# Refining a minibinder against dehydrogenase/reductase SDR family member 4

The target is dehydrogenase/reductase SDR family member 4.

Target sequence: MMFRLKFIRSLMNTKMSKTPNFVRANHNDRLKGKVAIVTASTEGIGYAIAKRLGHEGASVVISSRKEDNVENAVKSLRSDGITVEGIVCHVANSDHRKKLFEVAKSKFGGLDILVSNAAVNPTVSPILETDEQVWDKIFEINVKSSWLLAKEAYPELIKRGGGNIVFISSIAAYQPMEPLGAYSVSKTTLLGLTKAIANEVVHDNIRVNCVAPGIVATKFASAITNSEAGAEKSLSIIPLKRFGKPEEIASAVAFLTSNDASYITGETIVVAGGAHAHL

Starting binder sequence: SSYFDGMDISMDEIISIMKELLDNFKKQRDEYFKEMEELYESAVKIMEKYIKQAEEAKKEGDEKKAKEVFEKFVIFLFYMIEIVNENLNY

Modelled complex:
Amino acid sequence: MMFRLKFIRSLMNTKMSKTPNFVRANHNDRLKGKVAIVTASTEGIGYAIAKRLGHEGASVVISSRKEDNVENAVKSLRSDGITVEGIVCHVANSDHRKKLFEVAKSKFGGLDILVSNAAVNPTVSPILETDEQVWDKIFEINVKSSWLLAKEAYPELIKRGGGNIVFISSIAAYQPMEPLGAYSVSKTTLLGLTKAIANEVVHDNIRVNCVAPGIVATKFASAITNSEAGAEKSLSIIPLKRFGKPEEIASAVAFLTSNDASYITGETIVVAGGAHAHL
Amino acid sequence: SSYFDGMDISMDEIISIMKELLDNFKKQRDEYFKEMEELYESAVKIMEKYIKQAEEAKKEGDEKKAKEVFEKFVIFLFYMIEIVNENLNY
Repeated sequence: MMFRLKFIRSLMNTKMSKTPNFVRANHNDRLKGKVAIVTASTEGIGYAIAKRLGHEGASVVISSRKEDNVENAVKSLRSDGITVEGIVCHVANSDHRKKLFEVAKSKFGGLDILVSNAAVNPTVSPILETDEQVWDKIFEINVKSSWLLAKEAYPELIKRGGGNIVFISSIAAYQPMEPLGAYSVSKTTLLGLTKAIANEVVHDNIRVNCVAPGIVATKFASAITNSEAGAEKSLSIIPLKRFGKPEEIASAVAFLTSNDASYITGETIVVAGGAHAHL
Repeated sequence: SSYFDGMDISMDEIISIMKELLDNFKKQRDEYFKEMEELYESAVKIMEKYIKQAEEAKKEGDEKKAKEVFEKFVIFLFYMIEIVNENLNY
């Protein structure tokens, strides 16, 4: 109580400053002093998120299952001037998750931001023909591991006086497609998980949100872009007539984890170039 | 399917494009990783099913059905781009 009253009085007394107390619009430091963990972050969307948060001033812990990918991504991010540590982490492995949080604490002093981005789909089939082992794997990685990461992040966010959790879903969450039904349901579950956790932690100064990407250009987009006629016809289904960029997803995550999003919690932001209306 | 109903495309063109996209997807399997063999094999079977459905629609003269199948094929391939990336990088 006393500390908060002194803080409010300090803010009121600074109105005589000629320099704005706010960060300048052309200065990219919204996350200065923050510590972020991003899972599945050695390539694609997760890498772009880690890079963007680092450019906005965060210290970033990155991870994936493969040591070479972690080493290459750390080298790349450091060459861009980003404060980063990497660790091999399979999100379903409890010892790996424990070490992930230990790195954030030991290297950077705590945790402010968790971005849960890992997902898998081992095979595609109609939902009523999906092997139980495939169903179990999808839910273990996409749902259970995301929940466990949030559960394990929570005490660290509390110690920090608050923070942010972001789940990376997909527009598949909104419109299930045969033979992606199990995958789609797992992504839909993240929307509910987002709301459920957000409701329970509002008094802890913790915000919980979700980003649902549309189709983002990776090297695998060559399946379409190697056909000129196929690319033209296929991309017409996206209102903006192009794939999204990984950096366009990262921009939404950076916004959601900044003070610019201070009134946003329990929400899912679709970043899909308008494709959500038809997918 | 609102996006493809008015598209200026013949059923022969639809089938030709679908076959080309499938061939590109198969080459991607050979280029990128054998470890995802089950994902690619199951996805190829689904894409071949869609091509067969487009060929049946053509035989029946059902242009609207062919366009609907083509839309499903394209949406499926869009998600396969997402899923391949996720499987490799989690």

The complexes described here are modeled, and the binding outcomes are predicted from them rather than measured.

## Round 1: L77->A

If L77->A is applied to the binder, predicted binding stays about flat. In helix 2, the leucine rests against target I224, which alanine hardly reaches. Binder I81 also leaves target I224 but meets F243, while binder F25 and F78 gain target A223 and L235, respectively. These gains may offset the loss. The starting sequence remains the working design.

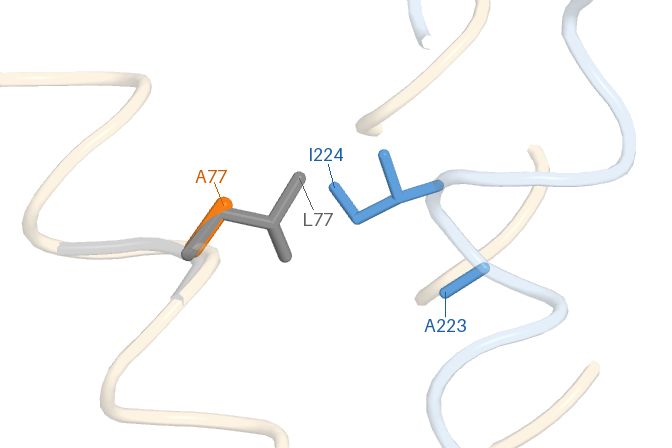
L77->A beside target A223 and I224, with the old side chain gray, the new one orange and target residues blue. Here and below, any dashes link polar atoms that lie close in one sampled model; only those that persist from model to model count as bonds in the text.

## Round 2: E71->H

The E71->H variant is assessed next, and its predicted binding is on par with the working design's. The helix 2 glutamate only grazes target I237, whereas histidine settles against it, as does binder V74. Binder F76 loses target L180. The extra contact brings no net benefit, and E71 stays.

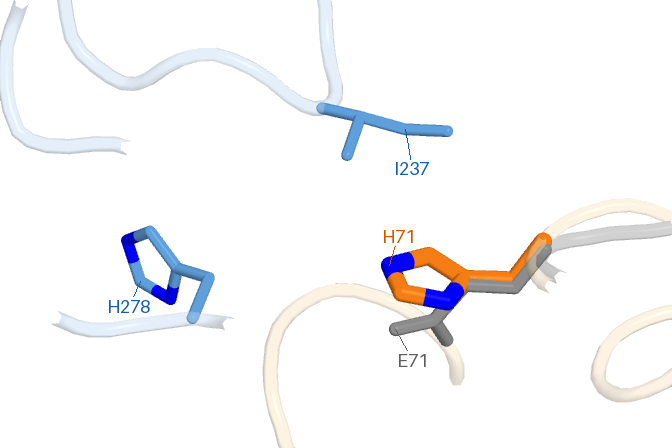
E71->H with target I237 and H278.

## Round 3: E38->Y

In this model, E38->Y appears to leave the binder no better or worse at binding. Both side chains merely brush target P122 and T123 from helix 1. The aromatic ring finds no more surface than glutamate does, and it is not carried forward.

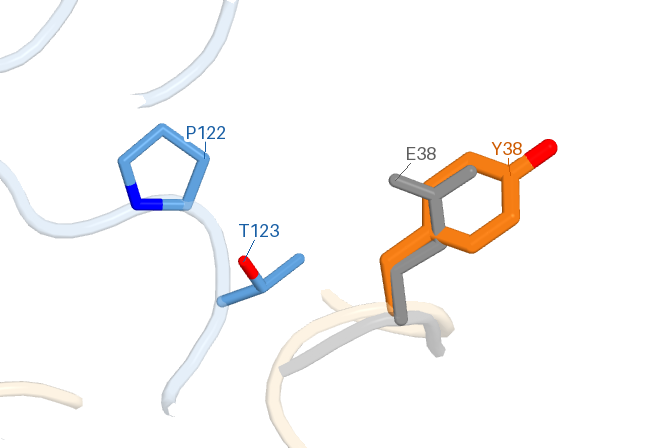
E38->Y with target P122 and T123.

## Round 4: F4->M

Per the model, F4->M probably does not alter affinity. Both residues lie against target I237 from the binder's N-terminal loop, suggesting that a flexible hydrophobic chain serves as well as a ring. Binder V74 replaces I75 against that same target residue. F4 is retained.

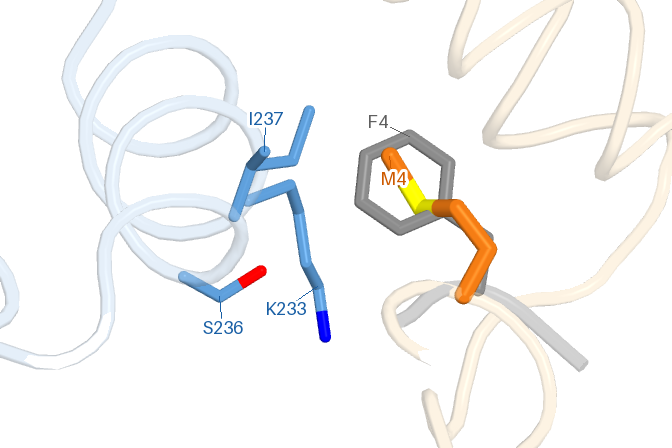
F4->M with target K233, S236 and I237.

## Round 5: M7->R

The M7->R variant is predicted to engage the target about as strongly as the working design. The loop methionine leans on target K233, while arginine, positive like that lysine, scarcely meets it. Several contacts shift elsewhere too, but the methionine's appears dispensable. The working design is unchanged.

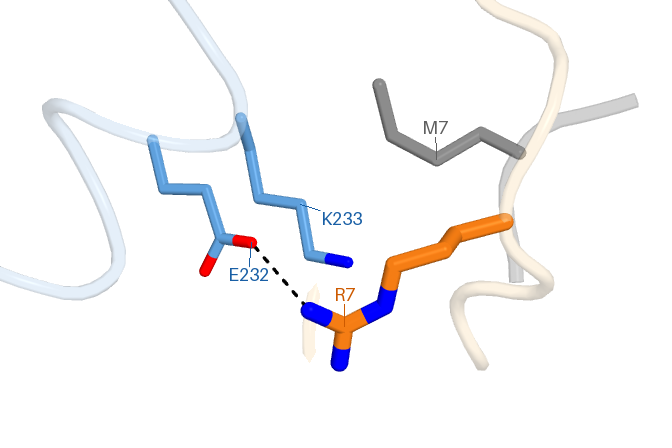
M7->R with target E232 and K233, the old binder laid onto the new pose.

## Round 6: S2->N

If the binder takes S2->N, binding is expected to stay level. Neither polar residue holds a lasting target contact from this loop position, which probably explains the indifference. S2 stays.

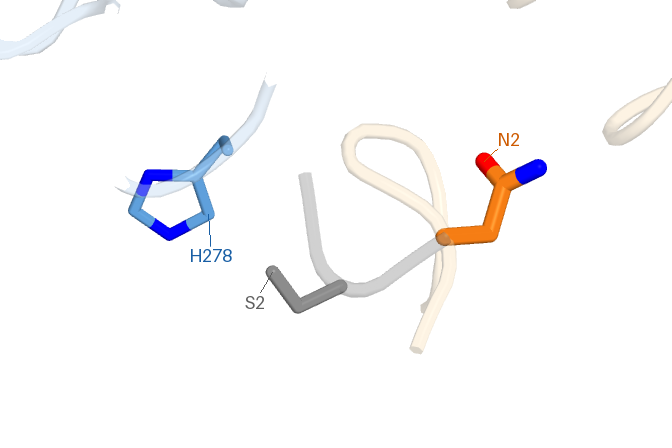
S2->N with target H278.

## Round 7: E86->Y

For the E86->Y variant, computed binding roughly matches the working design's. The helix 2 glutamate touches target A119, hydrogen-bonds to target Y183 and forms a salt bridge with target K187. Tyrosine keeps the alanine contact but trades the others for contact and a hydrogen bond with target N117.

Meanwhile, binder E82 settles against target Y183, and the backbone of binder L88 bonds to target K66. These gains may compensate, especially since burying a charge carries a desolvation cost that a salt bridge must repay. E86 is kept.

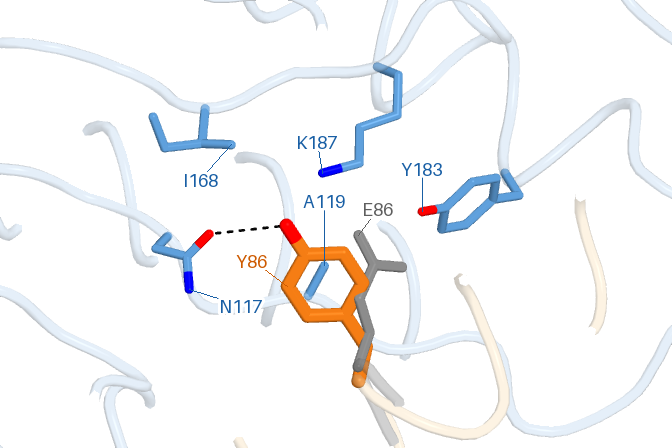
E86->Y with target N117, A119, I168, Y183 and K187.

## Round 8: E86->D

In this model, E86->D seems to make binding neither better nor worse. The shorter acid still touches target A119 and hydrogen-bonds to target Y183, but loses the salt bridge to target K187. Together with the tyrosine result, this suggests the bridge is not essential. The working design keeps glutamate.

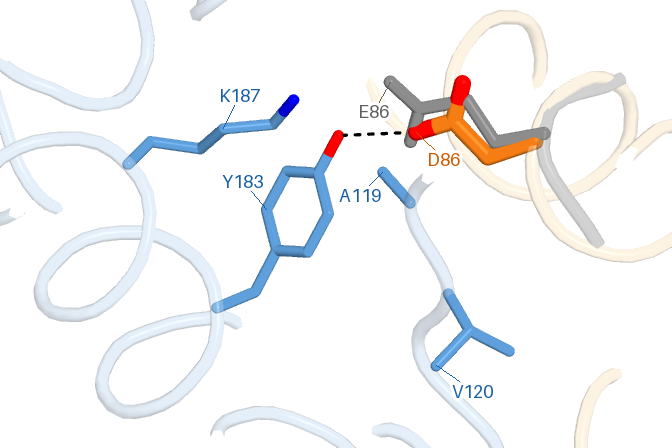
E86->D with target A119, V120, Y183 and K187.

## Round 9: Y90->F

Per the model, Y90->F probably leaves affinity where it is. The binder's C-terminal tyrosine nestles among target R65, A118, V120 and I141, with a hydrogen bond between its backbone and the arginine's. Phenylalanine preserves all of this, so the hydroxyl appears unnecessary. Y90 remains.

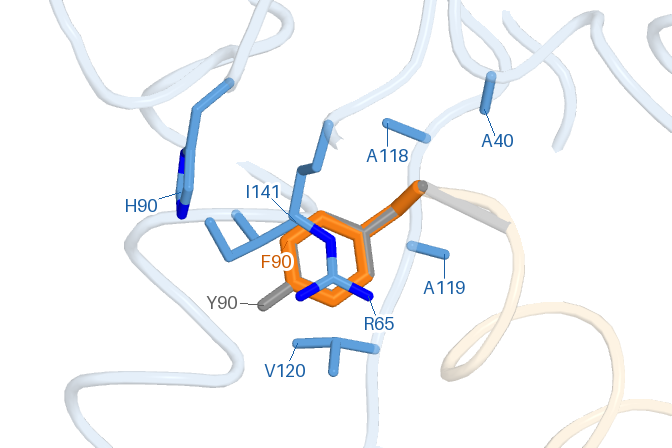
Y90->F with target R65, A118, V120, I141 and their neighbors.

## Round 10: F78->L

The F78->L variant is predicted to engage the target more strongly than the working design. From helix 2, phenylalanine reaches across a largely hydrophobic patch: target I215, I224, S234, I237, I238 and F243. Of these, leucine keeps only I215 and I224.

Elsewhere, binder L21, F25 and V74 gain target G230, A223 and I237, respectively. Binder E82 loses its hydrogen bonds to target S170 and Y183, and binder D8 its backbone bond to target K233. The smaller side chain may let the helices seat more comfortably, although the contacts alone do not explain the gain. F78->L joins the working design.

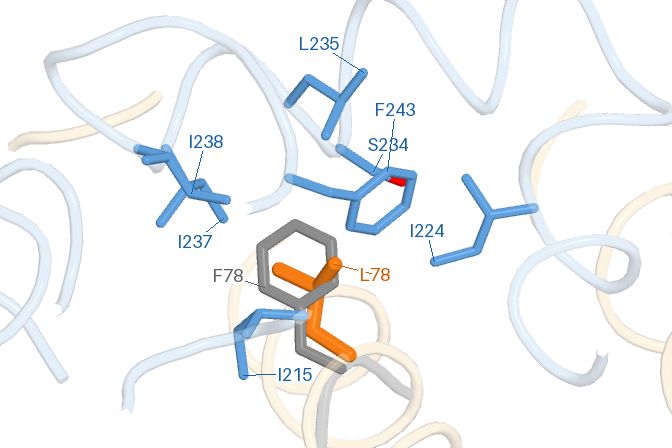
F78->L with target I215, I224, S234, L235, I237, I238 and F243.

## Round 11: Y90->H

If Y90->H is applied to the updated binder, predicted binding goes down. Histidine remains against target R65, A118 and V120 but no longer reaches target I141. It hydrogen-bonds to the arginine, yet the backbone-to-backbone bond disappears, as does binder L88's backbone bond to that residue.

Since phenylalanine is tolerated here, the likely problem is that a smaller, more polar ring fills this mostly nonpolar pocket poorly. The substitution is dropped.

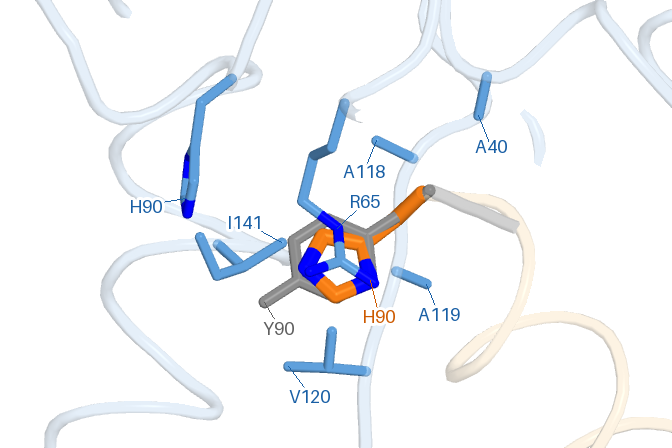
Y90->H with target R65, A118, V120, I141 and surrounding residues.

## Round 12: R29->F

Next comes the R29->F variant, whose predicted binding is stronger than the working design's. The helix 1 arginine has no persistent target partner, whereas phenylalanine lies against target F220. Binder F25 switches from target A223 to that same ring, binder Q28 picks up target A223, and binder L78 reaches target F243.

Hydrogen bonds are lost from binder Q28 to the target F220 backbone and from binder Y32 to target K219. Burying an aromatic side chain among other rings plausibly outweighs them. R29->F is carried forward alongside F78->L.

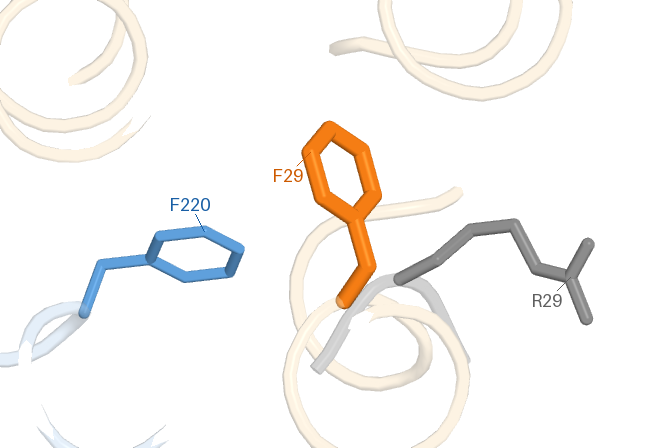
R29->F with target F220.

## Round 13: V74->I

In this model, V74->I appears to leave binding much the same. Both helix 2 residues sit against target S234 and I237, so the added carbon finds no new partner, and binder I75 loses target I237. V74 stays.

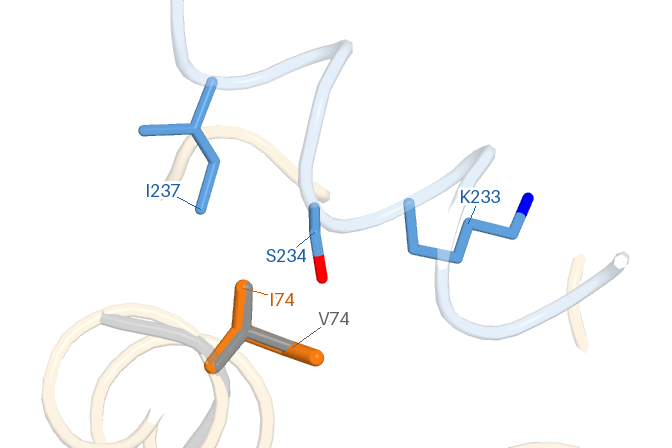
V74->I with target K233, S234 and I237.

## Round 14: N87->V

Per the model, N87->V probably lowers affinity by a large margin. Near the end of helix 2, the asparagine hydrogen-bonds to the backbone of target N121. Valine keeps the contact with target V120 and the backbone bond to target R65, but its side chain cannot hydrogen-bond. Binder I83 also loses target N121, and binder I75 loses target I237. A target backbone group left without its polar partner is a likely cause of the drop. N87 is retained.

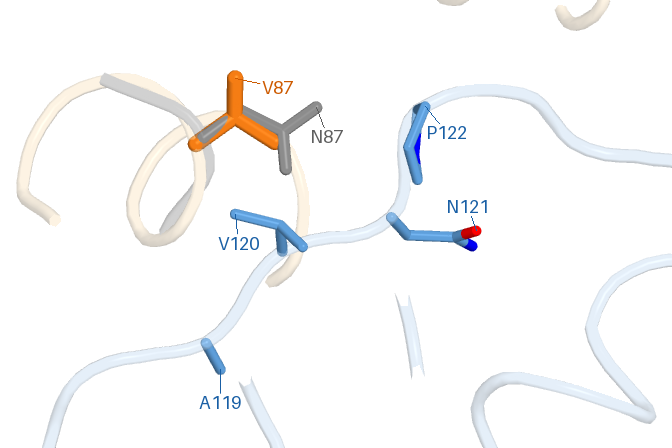
N87->V with target A119, V120, N121 and P122.

## The final design

The best design overall carries R29->F/F78->L and is predicted to bind far better than the start, with a confidently modeled interface.

Final sequence: SSYFDGMDISMDEIISIMKELLDNFKKQFDEYFKEMEELYESAVKIMEKYIKQAEEAKKEGDEKKAKEVFEKFVIFLLYMIEIVNENLNY

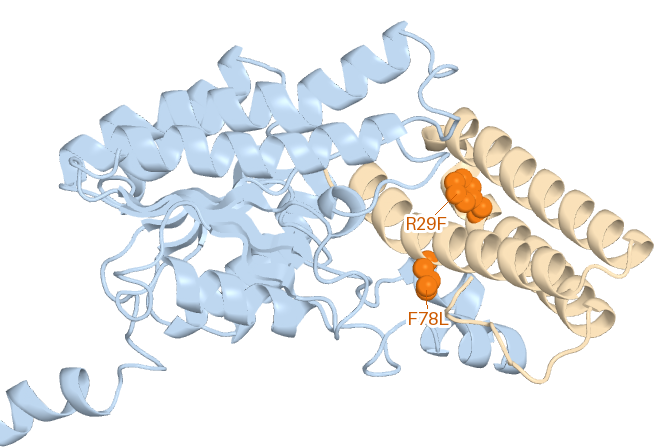
The whole final complex, with the target pale blue, the binder pale orange and the side chains of R29->F/F78->L as orange spheres.

## What this target wants from a binder

The predictions favor well-fitted hydrophobic side chains: phenylalanine at binder position 29 against target F220, and leucine over phenylalanine at 78 beside target I215 and I224. Near the C-terminus, they favor asparagine at 87 to bond with the target N121 backbone, and tyrosine or phenylalanine at 90 to reach target I141.

The final model also places binder F76, Y79 and I81 on hydrophobic surface, pairs binder E35 with target K66, and again shows binder E82 bonded to target S170 and Y183. These positions are never varied, so their preferences remain untested. Binder positions 2, 4, 7, 38, 71, 74, 77 and 86 tolerate the substitutions tried without predicted gain.

The predictions argue against histidine at binder position 90 and, above all, against trading the hydrogen-bonding amide at 87 for a nonpolar side chain such as valine.